Interviewer: The target is a DUF3303 domain-containing protein from the TACK group: MARYLVLWRVNPAAPWPTDPSETLKLLEVMWATIDDLQKKGEIEEGGYFLDGNSGYAIVEGDGMDIFRQSNMFLPYMAGEIQEIITFEKAKEITKALLEAQIAATKK

The starting design is a 79-residue minibinder: SLDFYDEYSDLEKKLFLLMAKFHARAYAKENGIDIPEEEYKSPEFLEKVEKALREASKDEEKGEDFSYLLTRAGALAVQ

Predicted complex (target, then binder):
Amino acid sequence: MARYLVLWRVNPAAPWPTDPSETLKLLEVMWATIDDLQKKGEIEEGGYFLDGNSGYAIVEGDGMDIFRQSNMFLPYMAGEIQEIITFEKAKEITKALLEAQIAATKK
Amino acid sequence: SLDFYDEYSDLEKKLFLLMAKFHARAYAKENGIDIPEEEYKSPEFLEKVEKALREASKDEEKGEDFSYLLTRAGALAVQ
């Protein structure tokens, strides 16, 4: 299992209805889906950016499951998925890599 | 089974049903097909959309592709 940053954004090119009651119905189902994932612990954290049409989520799980779940909202929400690690883990990996390279170039 | 629609939860099915309904209206508009508001909102139309989703989900090559599923179901629902 890995941790991912999902950056999502409303896609205005999707066939959104013009009737606000239909828009609300779709959003309520999307929100219910997100709530369910949060209850399962698959979404650690998420929110909207202050532009009102985009946001983020921190998710943990299998990358293929996360990819499939993000595709379920297409084309209405589009986004990017990036694997993330902590500063502490990145420091450990970077240091180990550079130390190995240093050792390989010394006599 | 090649019918991936039956593998989804009730929430996921509701999501696809609403999305496919919206795609059907978009397809109709793009192709000059008039769907009266009363028909579009009717339970009979919703049944057409669900039937179309099930049919689209049976495609052996594309049935797992959500973009194909919504686009194909939208087109099928408006005949």

Where do they meet?

Designer: Mostly along the binder's first helix. Its Leu11, Leu15, Met19, Phe22 and His23 cover a largely nonpolar target surface, including helical Leu26, Val29, Ala32, Met72 and Phe73, and loop residues Pro15, Pro17, Pro75 and Tyr76. Binder Lys21 forms a salt bridge with target Glu22. All structures and outcomes here are computed, not measured.

Interviewer: What does Leu69→Tyr do, in the binder's fourth helix?

Designer: It is expected to help, and becomes the baseline. Neither side chain steadily touches the target, so the effect may be indirect. A salt bridge does appear between binder Glu64 and target Arg68.

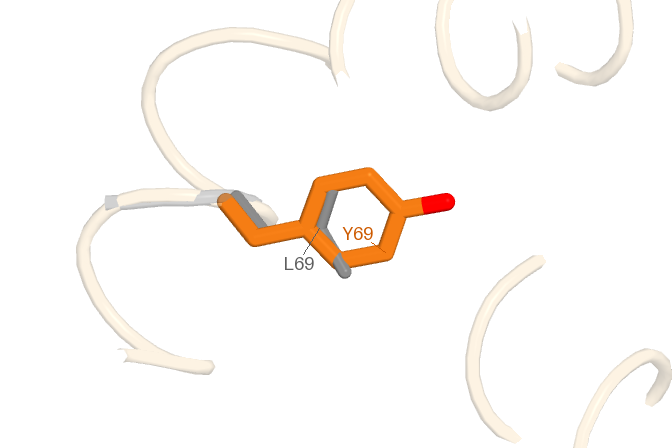
Leu69→Tyr, with no target residue near enough to draw; close-ups show old side chains in gray, new ones in orange and target residues in blue. These views use one predicted model apiece and draw its polar contacts as dashes; the text follows the consensus of the predictions, so the two can differ.

Interviewer: And Leu18→Phe, in the first helix?

Designer: That is expected to hurt, so leucine stays. Both residues lie against target Lys25, Leu26 and Val29, and binder Met19 gains a backbone hydrogen bond to target Tyr76. The contacts don't explain the decline.

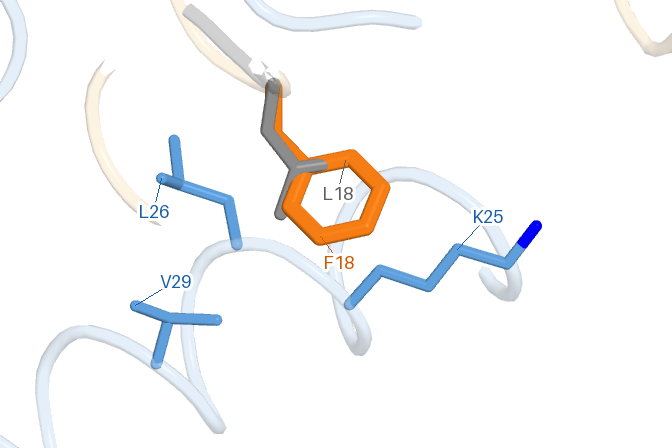
Leu18→Phe beside target Lys25, Leu26 and Val29.

Interviewer: What about Leu15→Phe?

Designer: It should hurt badly. Leucine nestles among target Val29, Met72 and Phe73, whereas the variant has no reliably predicted placement. A rigid ring may be too bulky there.

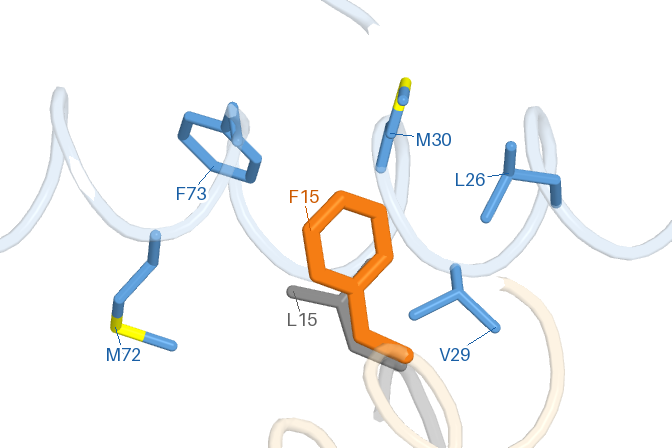
Leu15→Phe among target Leu26, Val29, Met30, Met72 and Phe73.

Interviewer: How does His23→Gln fare?

Designer: Expect it to hurt a great deal. Histidine rests against target Pro15, Pro75 and Tyr76, and hydrogen-bonds to that tyrosine. Glutamine keeps only Pro15, suggesting that a flexible polar chain covers these rings poorly.

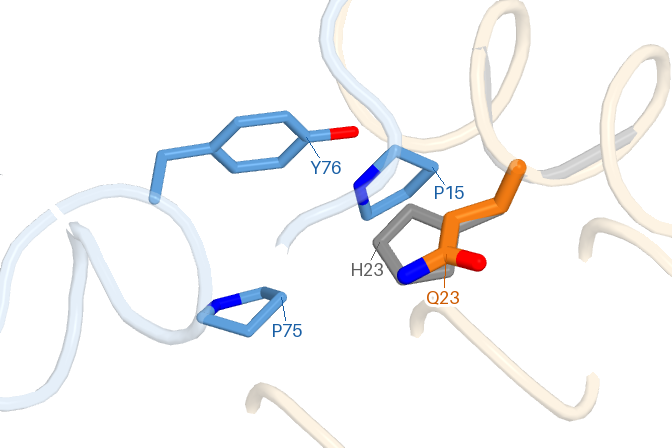
His23→Gln with target Pro15, Pro75 and Tyr76.

Interviewer: And Glu64→Arg, in a binder loop?

Designer: The charge reversal is expected to hurt. The salt bridge to target Arg68 disappears, and the new arginine finds no steady partner. Like charges may be keeping the two apart.

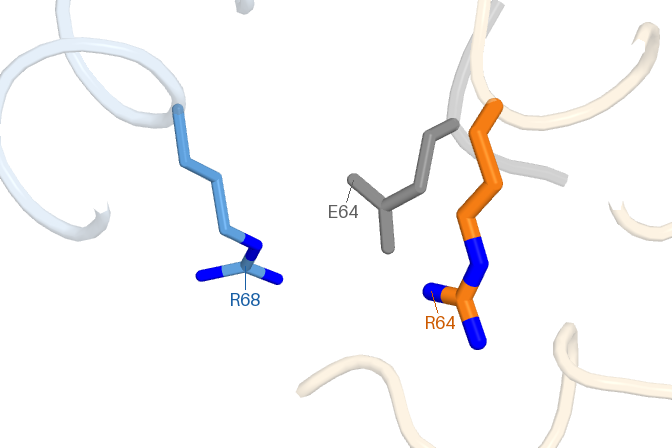
Glu64→Arg near target Arg68.

Interviewer: What happens with Leu18→Trp?

Designer: This one is expected to help, and joins Tyr69 in the baseline. Tryptophan keeps target Lys25 but gives up Leu26 and Val29. Meanwhile, binder Tyr40 packs against and hydrogen-bonds to target Glu22, and binder Met19 makes a backbone hydrogen bond to target Tyr76. That last bond also came with Phe18, so the Tyr40 contacts seem the likelier explanation.

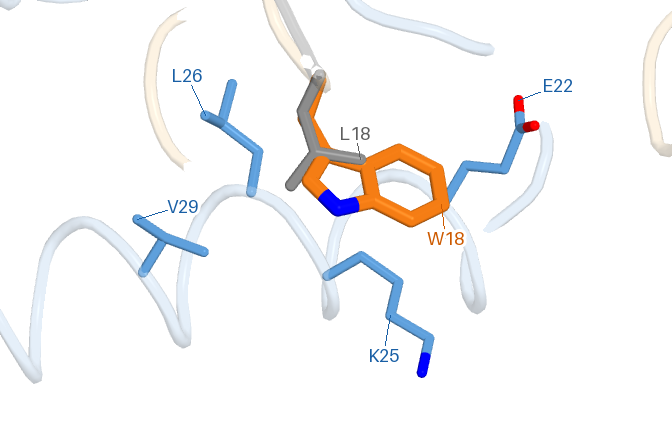
Leu18→Trp beside target Glu22, Lys25, Leu26 and Val29.

Interviewer: How about Glu64→Ala?

Designer: It is predicted to hurt severely. In this baseline Glu64 has no steady target contact, and neither does alanine, so the contacts leave the result unexplained.

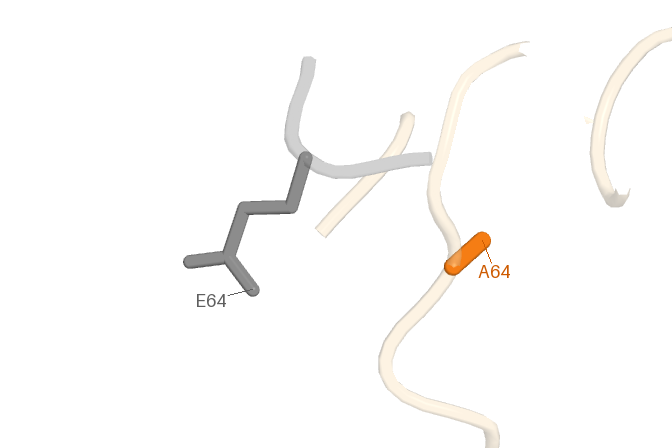
Glu64→Ala, with the old binder laid onto the new pose and no target residue near enough to draw.

Interviewer: What does Phe22→Tyr do on the binder?

Designer: It is expected to hurt. Phenylalanine touches target Pro17, Glu22, Leu26 and Tyr76. Tyrosine adds hydrogen bonds to Glu22, including its backbone, but loses Tyr76. Binder Tyr40 also lets go of target Glu22, so the new bonds may simply replace existing ones while packing shifts.

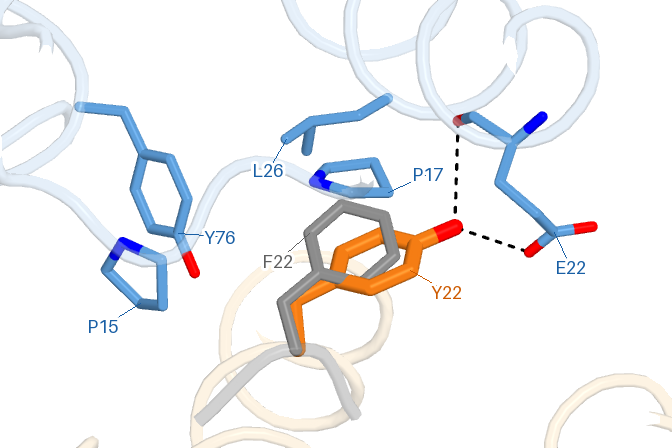
Phe22→Tyr with target Pro15, Pro17, Glu22, Leu26 and Tyr76.

Interviewer: And Leu11→Trp?

Designer: That should hurt heavily. Leucine sits against target Ala32 and Thr33, but with tryptophan no dependable pose emerges. The large ring probably cannot fit so close to the target helix.

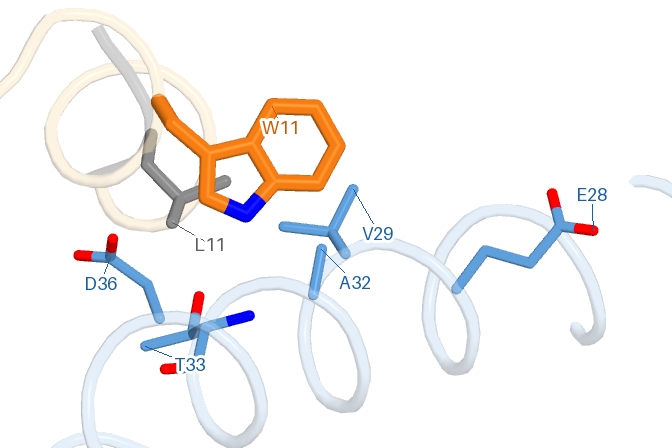
Leu11→Trp facing target Glu28, Val29, Ala32, Thr33 and Asp36.

Interviewer: What comes of His23→Tyr?

Designer: The substitution is expected to hurt. Tyrosine still covers target Pro15, Pro75 and Tyr76, but lacks histidine's hydrogen bond. Binder Phe22 also loses target Tyr76, so the larger ring may disturb its neighbors.

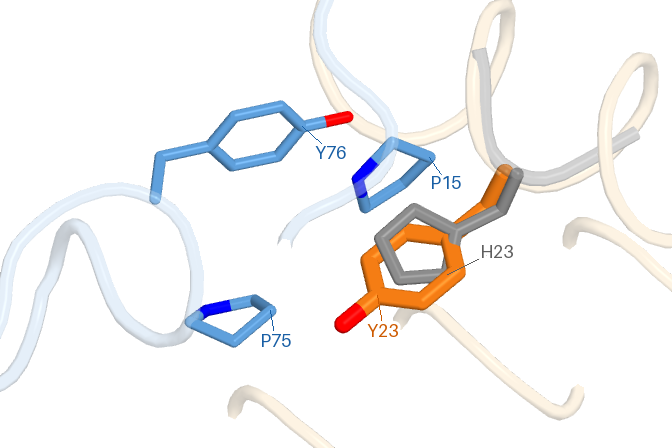
His23→Tyr with target Pro15, Pro75 and Tyr76.

Interviewer: And His23→Ser?

Designer: Serine is expected to hurt too. It only grazes target Pro15 and Tyr76, losing Pro75 and the hydrogen bond, while binder Leu15, Met19 and Phe22 shed some packing. It seems too short to fill the space.

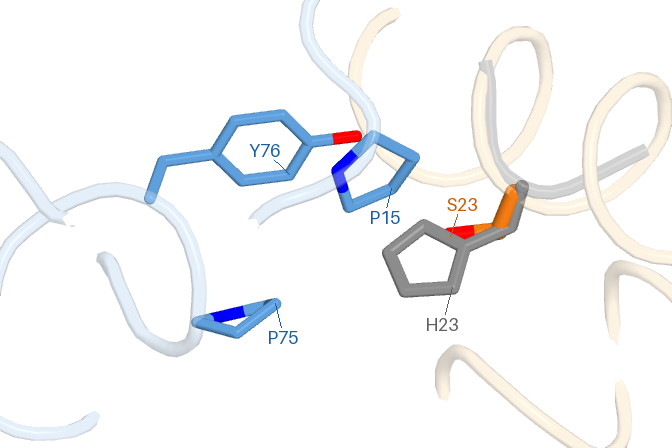
His23→Ser with target Pro15, Pro75 and Tyr76.

Interviewer: How does Phe22→Ile turn out?

Designer: It is expected to hurt greatly. Phenylalanine's packing against target Pro17, Glu22, Leu26 and Tyr76 gives way to an uncertain pose. Being nonpolar is apparently not enough.

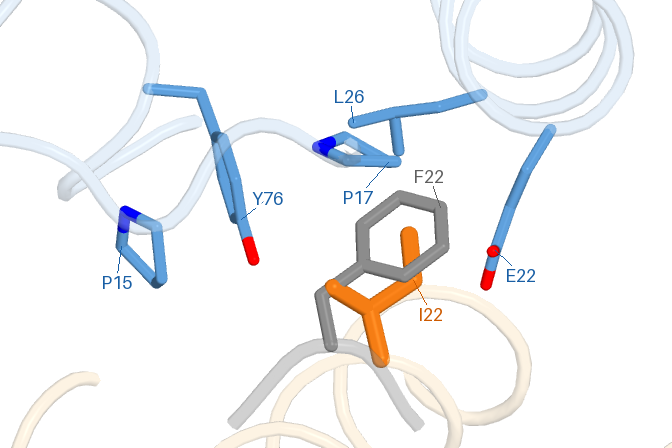
Phe22→Ile with target Pro15, Pro17, Glu22, Leu26 and Tyr76.

Interviewer: What about Phe22→Val?

Designer: Valine should also hurt badly, and again the binder cannot be placed with confidence. Like isoleucine, it branches right beside the backbone, a shape that may suit this helical position poorly.

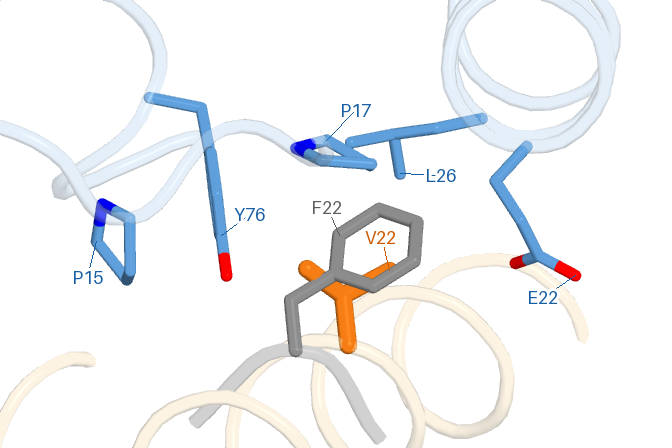
Phe22→Val with target Pro15, Pro17, Glu22, Leu26 and Tyr76.

Interviewer: And Phe22→Pro?

Designer: Proline is expected to help, and enters the baseline. It keeps target Pro17 and adds Pro15, giving up Glu22, Leu26 and Tyr76. Binder Leu15 gains target Met30 and Thr33, and binder Trp18 gains target Val29, though binder Phe16 and Tyr40 lose some contact. Proline often bends a helix, which might reseat this one in a way isoleucine and valine cannot.

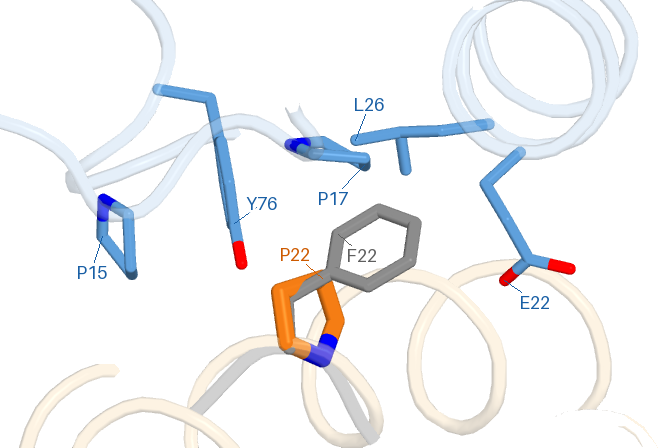
Phe22→Pro with target Pro15, Pro17, Glu22, Leu26 and Tyr76.

Interviewer: What about His23→Leu together with Phe66→Ile?

Designer: The pair is expected to help, and both are carried forward. Histidine already lacks its hydrogen bond in this baseline, and leucine keeps target Pro15 and Pro75 while releasing Tyr76. Binder Pro22 picks up that tyrosine, and binder Ala26 reaches target Pro15. In the fourth helix, Phe66 lay against target Arg68 and Met72, whereas isoleucine only brushes Met72. Leucine plausibly suits the nonpolar prolines, but neither substitution can be credited alone.

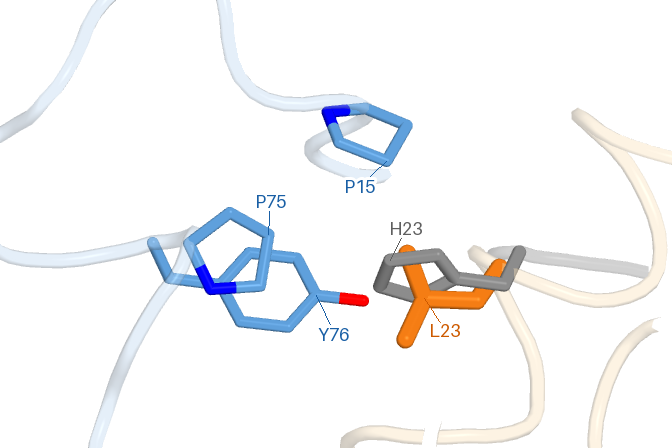
His23→Leu, one of the paired substitutions, with target Pro15, Pro75 and Tyr76.

Interviewer: What does Glu64→Ala do on this baseline?

Designer: It is expected to make little difference, so glutamate stays. Neither residue steadily contacts the target, although binder Tyr40 and Lys41 stop packing against target Glu22. Its earlier large cost evidently depends on the surrounding sequence.

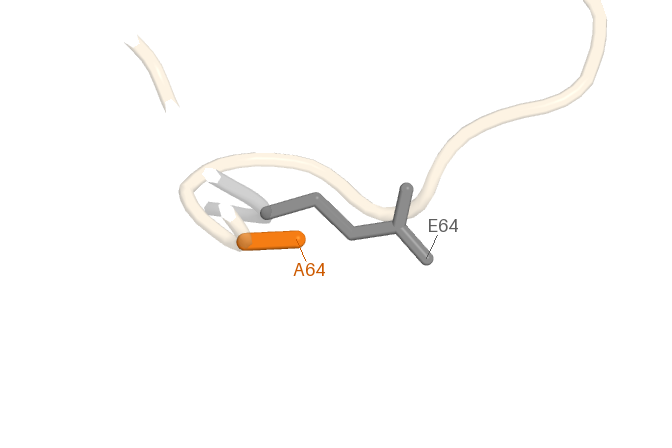
Glu64→Ala, with no target residue near enough to draw.

Interviewer: Which design comes out best?

Designer: The one carrying Leu18→Trp, Phe22→Pro, His23→Leu, Phe66→Ile and Leu69→Tyr: SLDFYDEYSDLEKKLFLWMAKPLARAYAKENGIDIPEEEYKSPEFLEKVEKALREASKDEEKGEDISYYLTRAGALAVQ

It is predicted to be far better than the start, with a confidently modelled interface.

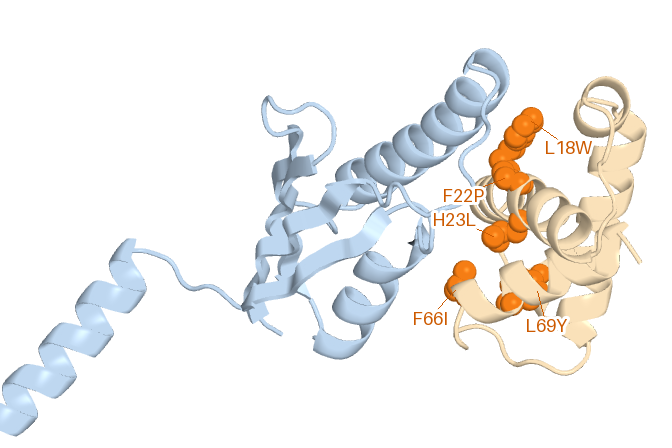
The final complex, with the target in pale blue, the binder in pale orange and side chains that differ from the start as orange spheres.

Interviewer: So what does this target want from a binder?

Designer: The predictions favor a mostly nonpolar first helix with closely fitted shapes. Binder Leu11 belongs against target Ala32 and Thr33, and binder Leu15 against target Val29, Met30 and Phe73. The aromatic replacements tried at both are strongly disfavored. Binder position 18 favors tryptophan over leucine or phenylalanine, lying across target Glu22, Lys25, Leu26 and Val29. Binder Met19 meets target Phe73 and Tyr76.

Against the target's proline-rich loops, the predictions favor proline at binder position 22 and, alongside Ile66, leucine at 23. They argue against tyrosine, isoleucine or valine at 22, and glutamine, serine or tyrosine at 23.

At the edge, binder Lys21 and Lys41 pair with target Glu22 and Asp19, while binder Glu37 sits near Asp19, a possible repulsion left untested. Away from steady contact, the predictions favor keeping binder Tyr69 and avoiding arginine at binder position 64.